# Mutating an antibody Fv against a plasmid stabilization protein

The starting design is an antibody Fv that sits across the N-terminal strand and neighboring helices of a plasmid stabilization protein from the Telluria group. All structures and binding effects here are computed predictions, not experimental measurements.

Target sequence: MRYKVRLADTARADIAELVAYVRQSFGEQAAHTTFKQLQAKFKLLHANPDLGAPLPQLQMLMVTQYRSYVIAPHTRFIYEIEENEKTIFMHLVYGARQDFESVCFSRLARAK

Starting design: VH: QVQLQESGPGLVAPSQSLSITCTVSGFSLRDNGINWVRQPPGKGLEWLGMIYLNGLISYNSALKSRLSISKDNSKSQVFLKMNSLHTDDTARYYCARLRDDDMAYWGQGTTLTVSS VL: DIVLTQSPASLSASVGETVTITCRASGNIDDFLAWYQQKQGKSPQLLVYYADDLKDGVPSRFSGSGSGTQYSLKINSLQPDDFGSYYCQHADILGLTFGGGTKLEIK

This is the structural model for those sequences.
């Protein structure tokens, strides 16, 4: 069964930032390849919503609805599954250079 | 209540530049991106580009060389600029908060006529 | 880049009829498709998102369907208020595109 995938504005902005970083650092061809790889990862999640793992840091704070899916060595996205609507809500795309806890709390609190 | 309102010059000569302002209320530009869409008289909708909450921009590739989008978060304003206008740029111009869900909101649009 | 092709470009129908408008994508769009209604002189209004989810407040006589590259909007029992233009829209991660539109006119 396929789940619908919805992107929050924060997730769209994060993807634009990642692609812009790759374009700046490695050129246009690399940016295009990165974007296609992201699309492929989103397609896998459509069919397999459980590919991401729960976030232990948030579970310790009684926030248990979010999952993390590794999409590249230093890049993850954070999402939740709404089972009643068979929908995946993608909240943000997180890179290794960002403070994980700060980004998560700031953005997930705004999304809710 | 979410609202978007466009304002622009109305009439502009060919080869000149366009500047249109979108003023928003009921939400923050720090948390939401804004799209620009135009519609020539009697024709369909054409996406021009968007500015993300973080200030990054995506443009319609066919128009990218003539377009510039920017914003001022503190004034709740988004700006569309277009250079080297042609009569074909005559259209109604909309700003919109477009999402992948049921939260789509459009302004009323403002008409631009490009004529000598 | 995805191209959306709507058909028909125009359609005449009477109140009470049922009509179907189609939208074909040049590649798989994975149900990332919305339908908008635009009445003369007004801004577009969202009807359907994610191919088949009806926006709150839209009458149930509207329904979306389809998958992959083929999508449809069906309007049962047309009312006078349903005449206008209809657009499909696809949004990918970094951009949007609209179909060419379908003008629905009273016969």
């Amino acid at each position: 069964m396929r789940y619908k995938v919805r992107l929050a504005d924060t997730a769209r902005a994060d993807i634009a930032e990642l692609v812009a970083y790759v374009r700046q650092s490695f050129g246009e061809q690399a940016a295009h390849t990165t974007f296609k790889q992201l699309q492929a990862k989103f397609k896998l999640l459509h069919a397999n919503p459980d590919l991401g793992a729960p976030l232990p840091q948030l579970q310790m704070l009684m926030v248990t609805q979010y999952r993390s899916y590794v999409i590249a060595p230093h890049t993850r996205f954070i999402y939740e599954i709404e089972e009643n609507e068979k929908t995946i809500f993608m909240h943000l795309v997180y890179g290794a250079r960002q403070d994980f806890e700060s980004v998560c709390f700031s953005r997930l609190a705004r999304a809710k | 209540q979410v609202q978007l309102q466009e304002s622009g010059p109305g009439l502009v000569a060919p080869s000149q530049s366009l500047s249109i302002t979108c003023t928003v209320s009921g939400f923050s530009l720090r948390d939401n991106g804004i799209n620009w869409v135009r519609q020539p008289p009697g024709k369909g909708l054409e996406w021009l580009g968007m500015i993300y909450l973080n200030g990054l921009i995506s443009y319609n590739s066919a128009l990218k060389s003539r377009l510039s989008i920017s914003k001022d978060n503190s004034k709740s304003q988004v700006f569309l600029k277009m250079n080297s206008l042609h009569t074909d740029d005559t259209a109604r111009y909309y700003c919109a908060r477009l999402r992948d869900d049921d939260m789509a909101y459009w302004g009323q649009g403002t008409t631009l006529t490009v004529s000598s | 880049d995805i191209v959306l092709t709507q058909s028909p470009a125009s359609l005449s129908a009477s109140v009470g009829e049922t009509v179907t408008i189609t939208c074909r994508a040049s590649g798989n769009i994975d149900d990332f498709l919305a339908w908008y209604q635009q009445k003369q002189g007004k801004s577009p209004q969202l009807l359907v998102y994610y191919a088949d989810d009806l926006k709150d407040g839209v009458p149930s006589r509207f329904s979306g369907s389809g998958s992959g590259t083929q999508y449809s909007l069906k309007i049962n029992s047309l009312q006078p208020d349903d005449f206008g233009s209809y657009y499909c829209q696809h949004a990918d991660i970094l951009g949007l595109t609209f179909g060419g539109g379908t003008k629905l006119e009273i016969k």

Numbering is sequential along each chain. Binder residues are labeled VH or VL, and unlabeled residues belong to the target.

VH CDR2 lies along the helix bearing D9, A13 and A16, while VL CDR2 meets the strand at K4, V5 and R6. In VL CDR3, VL I93 and VL L94 cover a hydrophobic patch formed by I15, V19, F35 and F42. Each mutant is built on and compared with the reference, the best design so far.

## VH D100S

VH D100, in CDR3, only grazes R6, L7 and R12. Changing it to serine seems to leave predicted affinity about intact. The serine hydrogen bonds to R12 through its backbone, which suggests that the carboxylate is dispensable here. The starting design remains the reference.

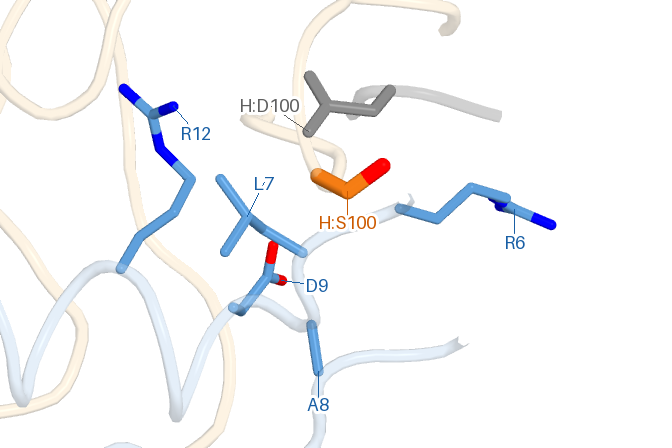
VH D100S near R6, L7 and R12, with the old side chain gray, the new one orange and target residues blue. The close-ups each come from a single predicted structure, whose polar contacts are dashed; the text counts only contacts that most of the models share.

## VH D31E

VH D31, in CDR1, forms a salt bridge with R110. Glutamate appears to have little effect on modelled binding. The longer side chain rests against R110 without the salt bridge, so the exact pairing may matter little. The mutation is not kept.

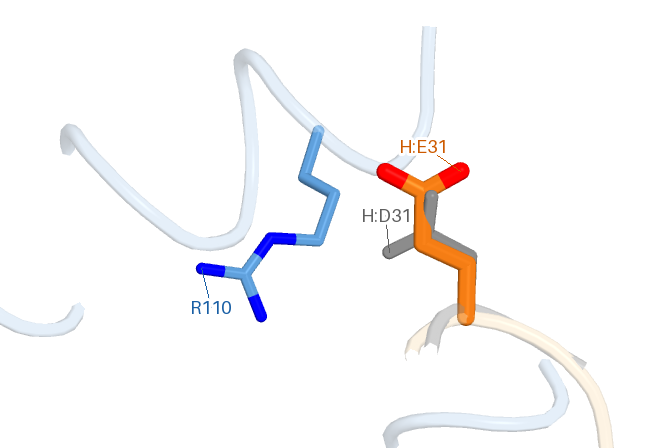
VH D31E beside R110.

## VH G33D and VH D100E

VH G33 lightly touches D9, and VH D100 brushes R6, L7 and R12. The predicted effect of this pair on binding is strongly detrimental. The mutant cannot be placed reliably on the target. Repulsion between VH D33 and D9 is plausible, but neither mutation is tested alone. Both are dropped.

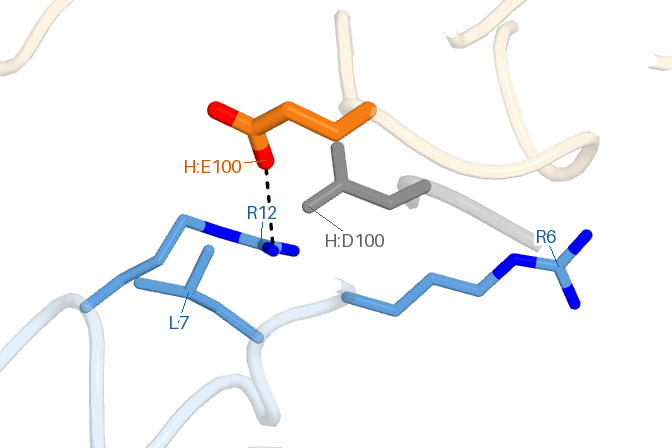
VH D100E with R6, L7 and R12.

## VL L94F

VL L94 lies against A16, V19 and F35. For the phenylalanine mutant, predicted affinity falls relative to the reference. Its binding position is uncertain, so there are no new contacts to interpret. The rigid ring may fit this space less well than leucine, which stays.

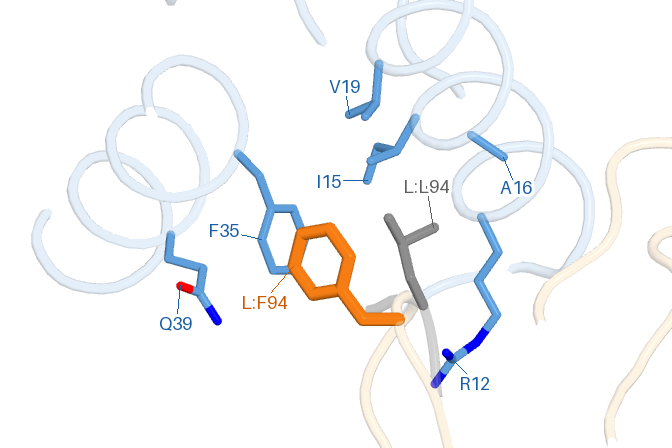
VL L94F overlaid on the reference pose, near A16, V19 and F35.

## VH G33L and VH L53R

VH G33 sits at the edge of D9, while VH L53 covers D9, T10 and A13. Together, the mutations seem to diminish predicted affinity sharply. No dependable binding arrangement emerges. The enlarged side chains may crowd the start of the helix, though their separate effects are unknown. Neither is kept.

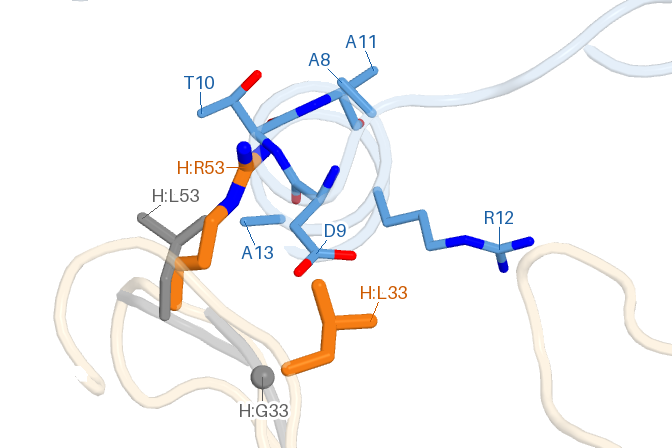
VH G33L and VH L53R overlaid on the reference pose, near D9, T10 and A13.

## VL Y49H and VL D92N

Framework residue VL Y49 lies against R6 and hydrogen bonds to it, and the VL D92 backbone bonds to R12. The pair appears to make little difference to computed binding.

VL H49 has no stable target contact, and VL N92 touches F35. Elsewhere, VL F32 gains L7 and VL I93 gains V19, while VH Y52 loses A13 and VL L94 loses A16. These shifts may roughly cancel. The reference is unchanged.

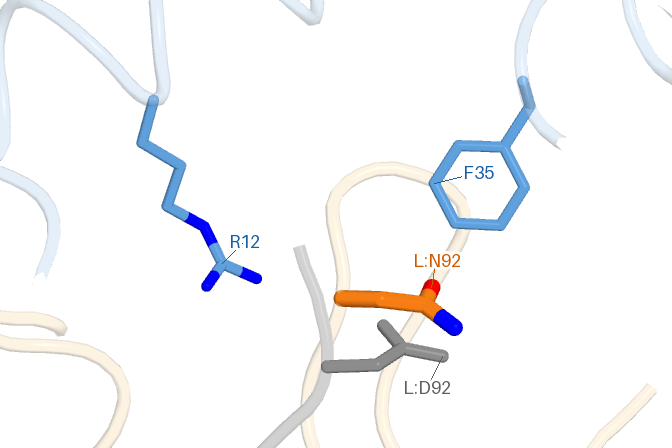
VL D92N with R12 and F35.

## VH L56H

VH L56, in CDR2, rests on A16 and E17. The predicted effect of histidine on binding is favorable. It touches the same residues, so the contacts alone do not explain the gain. A polar ring may suit the acidic E17 better while still covering A16. This mutant becomes the reference.

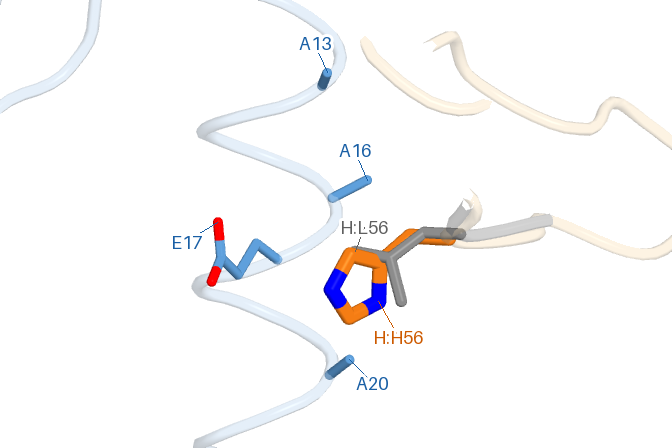
VH L56H beside A16 and E17.

## VH L53G

VH L53 packs against D9, T10 and A13. For the glycine mutant, predicted affinity falls far below that of the reference, and no reliable pose is found. Glycine removes the side chain and makes the backbone more flexible, so leucine probably supplies important packing and may steady the loop. It is retained.

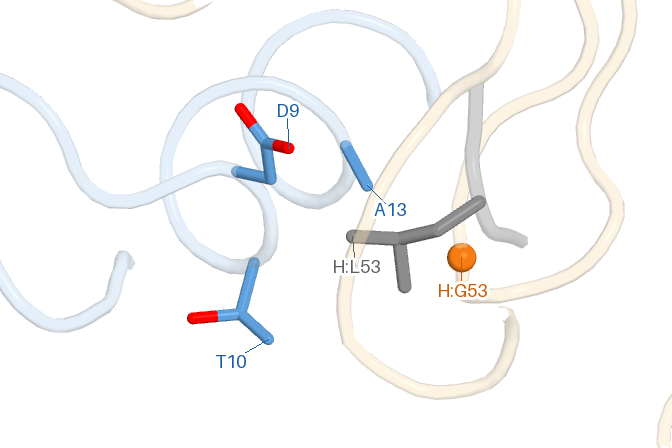
VH L53G with D9, T10 and A13.

## VH N54L and VL L94M

VH N54 touches A13 and hydrogen bonds to its backbone. VL L94 now contacts I15, A16, V19 and F35. These mutations seem to diminish predicted affinity greatly, leaving the placement of the Fv unresolved. Leucine cannot make a side-chain hydrogen bond, and flexible methionine may fit the patch less snugly. Either could be responsible, and both are discarded.

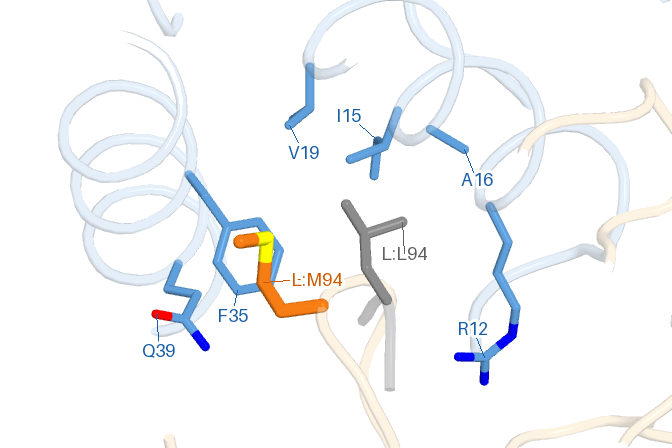
VL L94M overlaid on the reference pose, near I15, A16, V19 and F35.

## VH G33N

VH G33 makes only marginal contact with D9. Asparagine appears to improve modelled binding. It packs against D9 and forms hydrogen bonds involving each residue's backbone, while VH D100 gains packing against R6.

The position evidently has room for a side chain. A neutral amide may complement D9 in a way that the acidic aspartate and nonpolar leucine of the earlier double mutants cannot. VH G33N joins VH L56H in the reference.

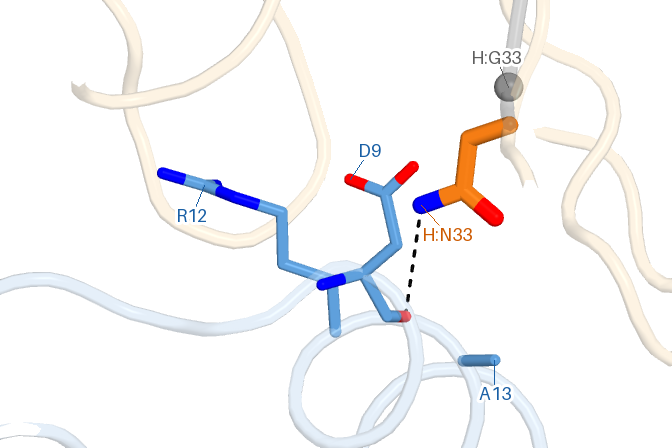
VH G33N with D9, R12 and A13.

## VL F32N and VL I93F

VL F32, in CDR1, touches V5. VL I93 contacts L7, I15, F35 and F42, and its backbone hydrogen bonds to R12. The predicted effect of the pair on binding is favorable.

VL F93 preserves the isoleucine's contacts and also reaches L38 and Q39, whereas VL N32 leaves V5 and merely brushes R12. Fuller coverage of the hydrophobic patch is a possible reason, but neither mutation can be credited alone. Both enter the reference.

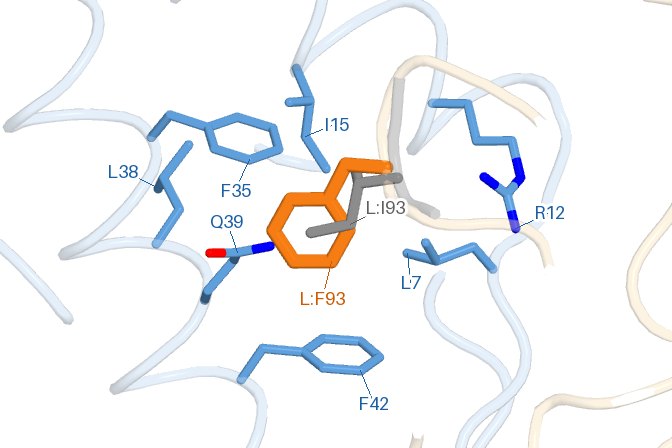
VL I93F among L7, I15, F35, L38, Q39 and F42.

## VH D31E in the current reference

VH D31 still forms its salt bridge with R110. For the glutamate mutant, predicted affinity stays about level with the reference. This time VH E31 only grazes D9, again suggesting that the bridge contributes little. Aspartate stays.

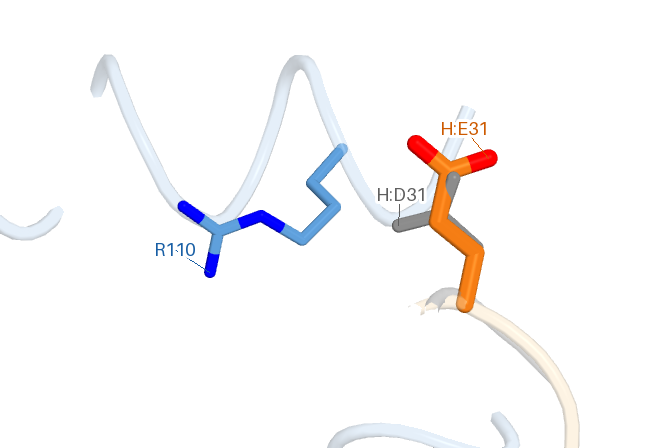
VH D31E shown with R110.

## VH Y52I

VH Y52 spans R12, A13 and A16. Isoleucine seems to diminish predicted affinity. It reaches only A13, and the losses spread: VH N33 loses its bond to the D9 backbone, VH D100 its packing against R6, and VL L94 its contact with V19. The broad ring probably helps seat the helix against several loops. Tyrosine is retained.

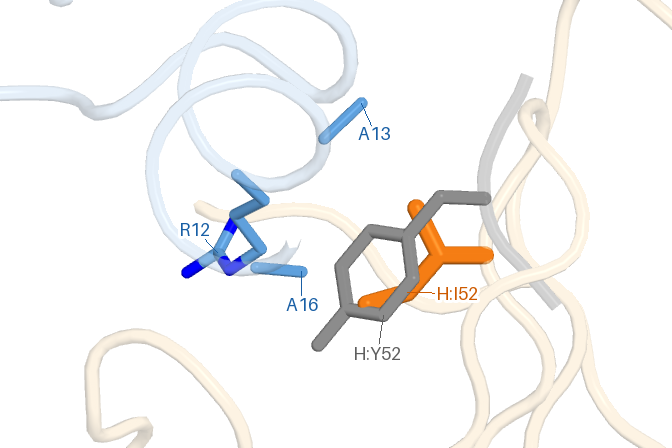
VH Y52I with R12, A13 and A16.

## VH D100H

VH D100 now lies against R6, hydrogen bonds to the L7 backbone and forms a salt bridge with R12. Histidine appears to have almost no effect on computed binding, although it keeps only a glancing contact with R12. The aspartate's bonds may barely repay the cost of removing its charge from water, consistent with the earlier tolerance of serine. The reference stands.

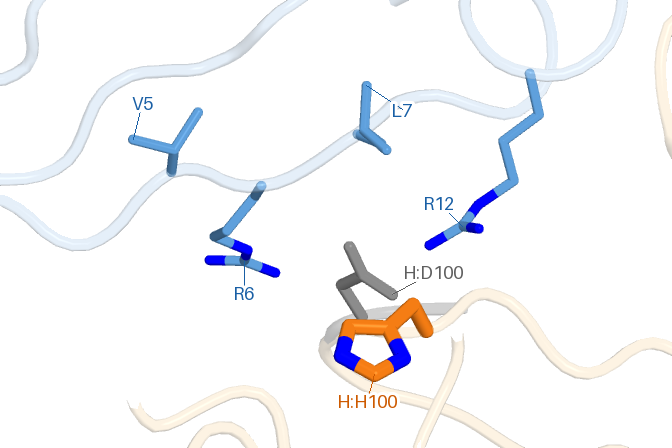
VH D100H near R6, L7 and R12.

## VH R99N and VL A91E

VH R99 forms a salt bridge with D9, and VL A91 scarcely reaches R12. The predicted effect of these CDR3 mutations on binding is detrimental.

VL E91 gains packing and a salt bridge with R12, but VH N99 only skims D9 and R12. The backbones of VL D92 and VL F93 lose their bonds to R12, and VH D100 loses its packing against R6. The cost may come from the missing D9 bridge, a repositioned R12, or both. Neither mutation is kept.

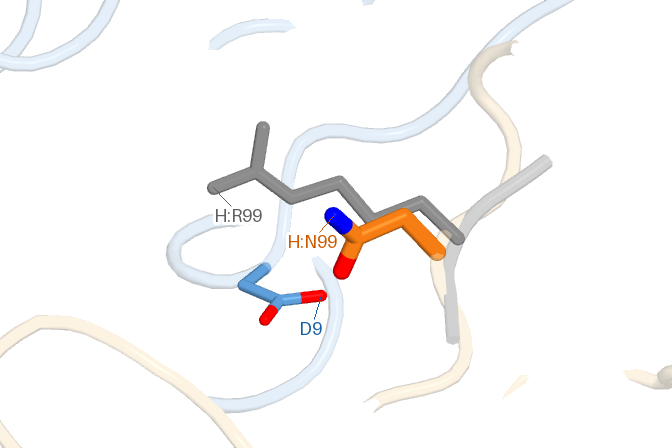
VH R99N beside D9.

## The final design

The best design carries VH G33N, VH L56H, VL F32N and VL I93F. It is predicted to bind far better than the starting design, and its interface is modelled with confidence.

Final sequence: VH: QVQLQESGPGLVAPSQSLSITCTVSGFSLRDNNINWVRQPPGKGLEWLGMIYLNGHISYNSALKSRLSISKDNSKSQVFLKMNSLHTDDTARYYCARLRDDDMAYWGQGTTLTVSS VL: DIVLTQSPASLSASVGETVTITCRASGNIDDNLAWYQQKQGKSPQLLVYYADDLKDGVPSRFSGSGSGTQYSLKINSLQPDDFGSYYCQHADFLGLTFGGGTKLEIK

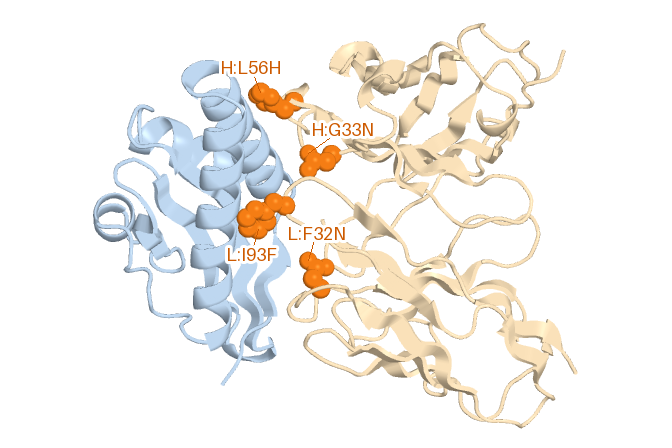
The final complex, with the target pale blue, the binder pale orange and side chains that differ from the start as orange spheres.

## What this target wants from a binder

Along the helix from D9 to E17, the predictions favor an aromatic ring at VH 52, leucine's packing at VH 53, a neutral amide at VH 33 and histidine at VH 56. On the hydrophobic patch, they favor leucine at VL 94 and phenylalanine at VL 93, the latter tested only alongside VL N32. Evidence from double mutants also supports keeping VH N54, VH R99 and the VL CDR3 backbone bonds to R12.

VL Y50 and the acidic VL D30, VL D52 and VL D53 meet the basic N-terminal region, although their importance is untested. VH 31 and VH 100 tolerate the single mutations tried.

The predictions argue against trimming VH 52 or VH 53, placing phenylalanine at VL 94 and, less certainly, putting an acidic or hydrophobic side chain at VH 33. They also caution against adding a salt bridge to R12 at the expense of the surrounding contacts.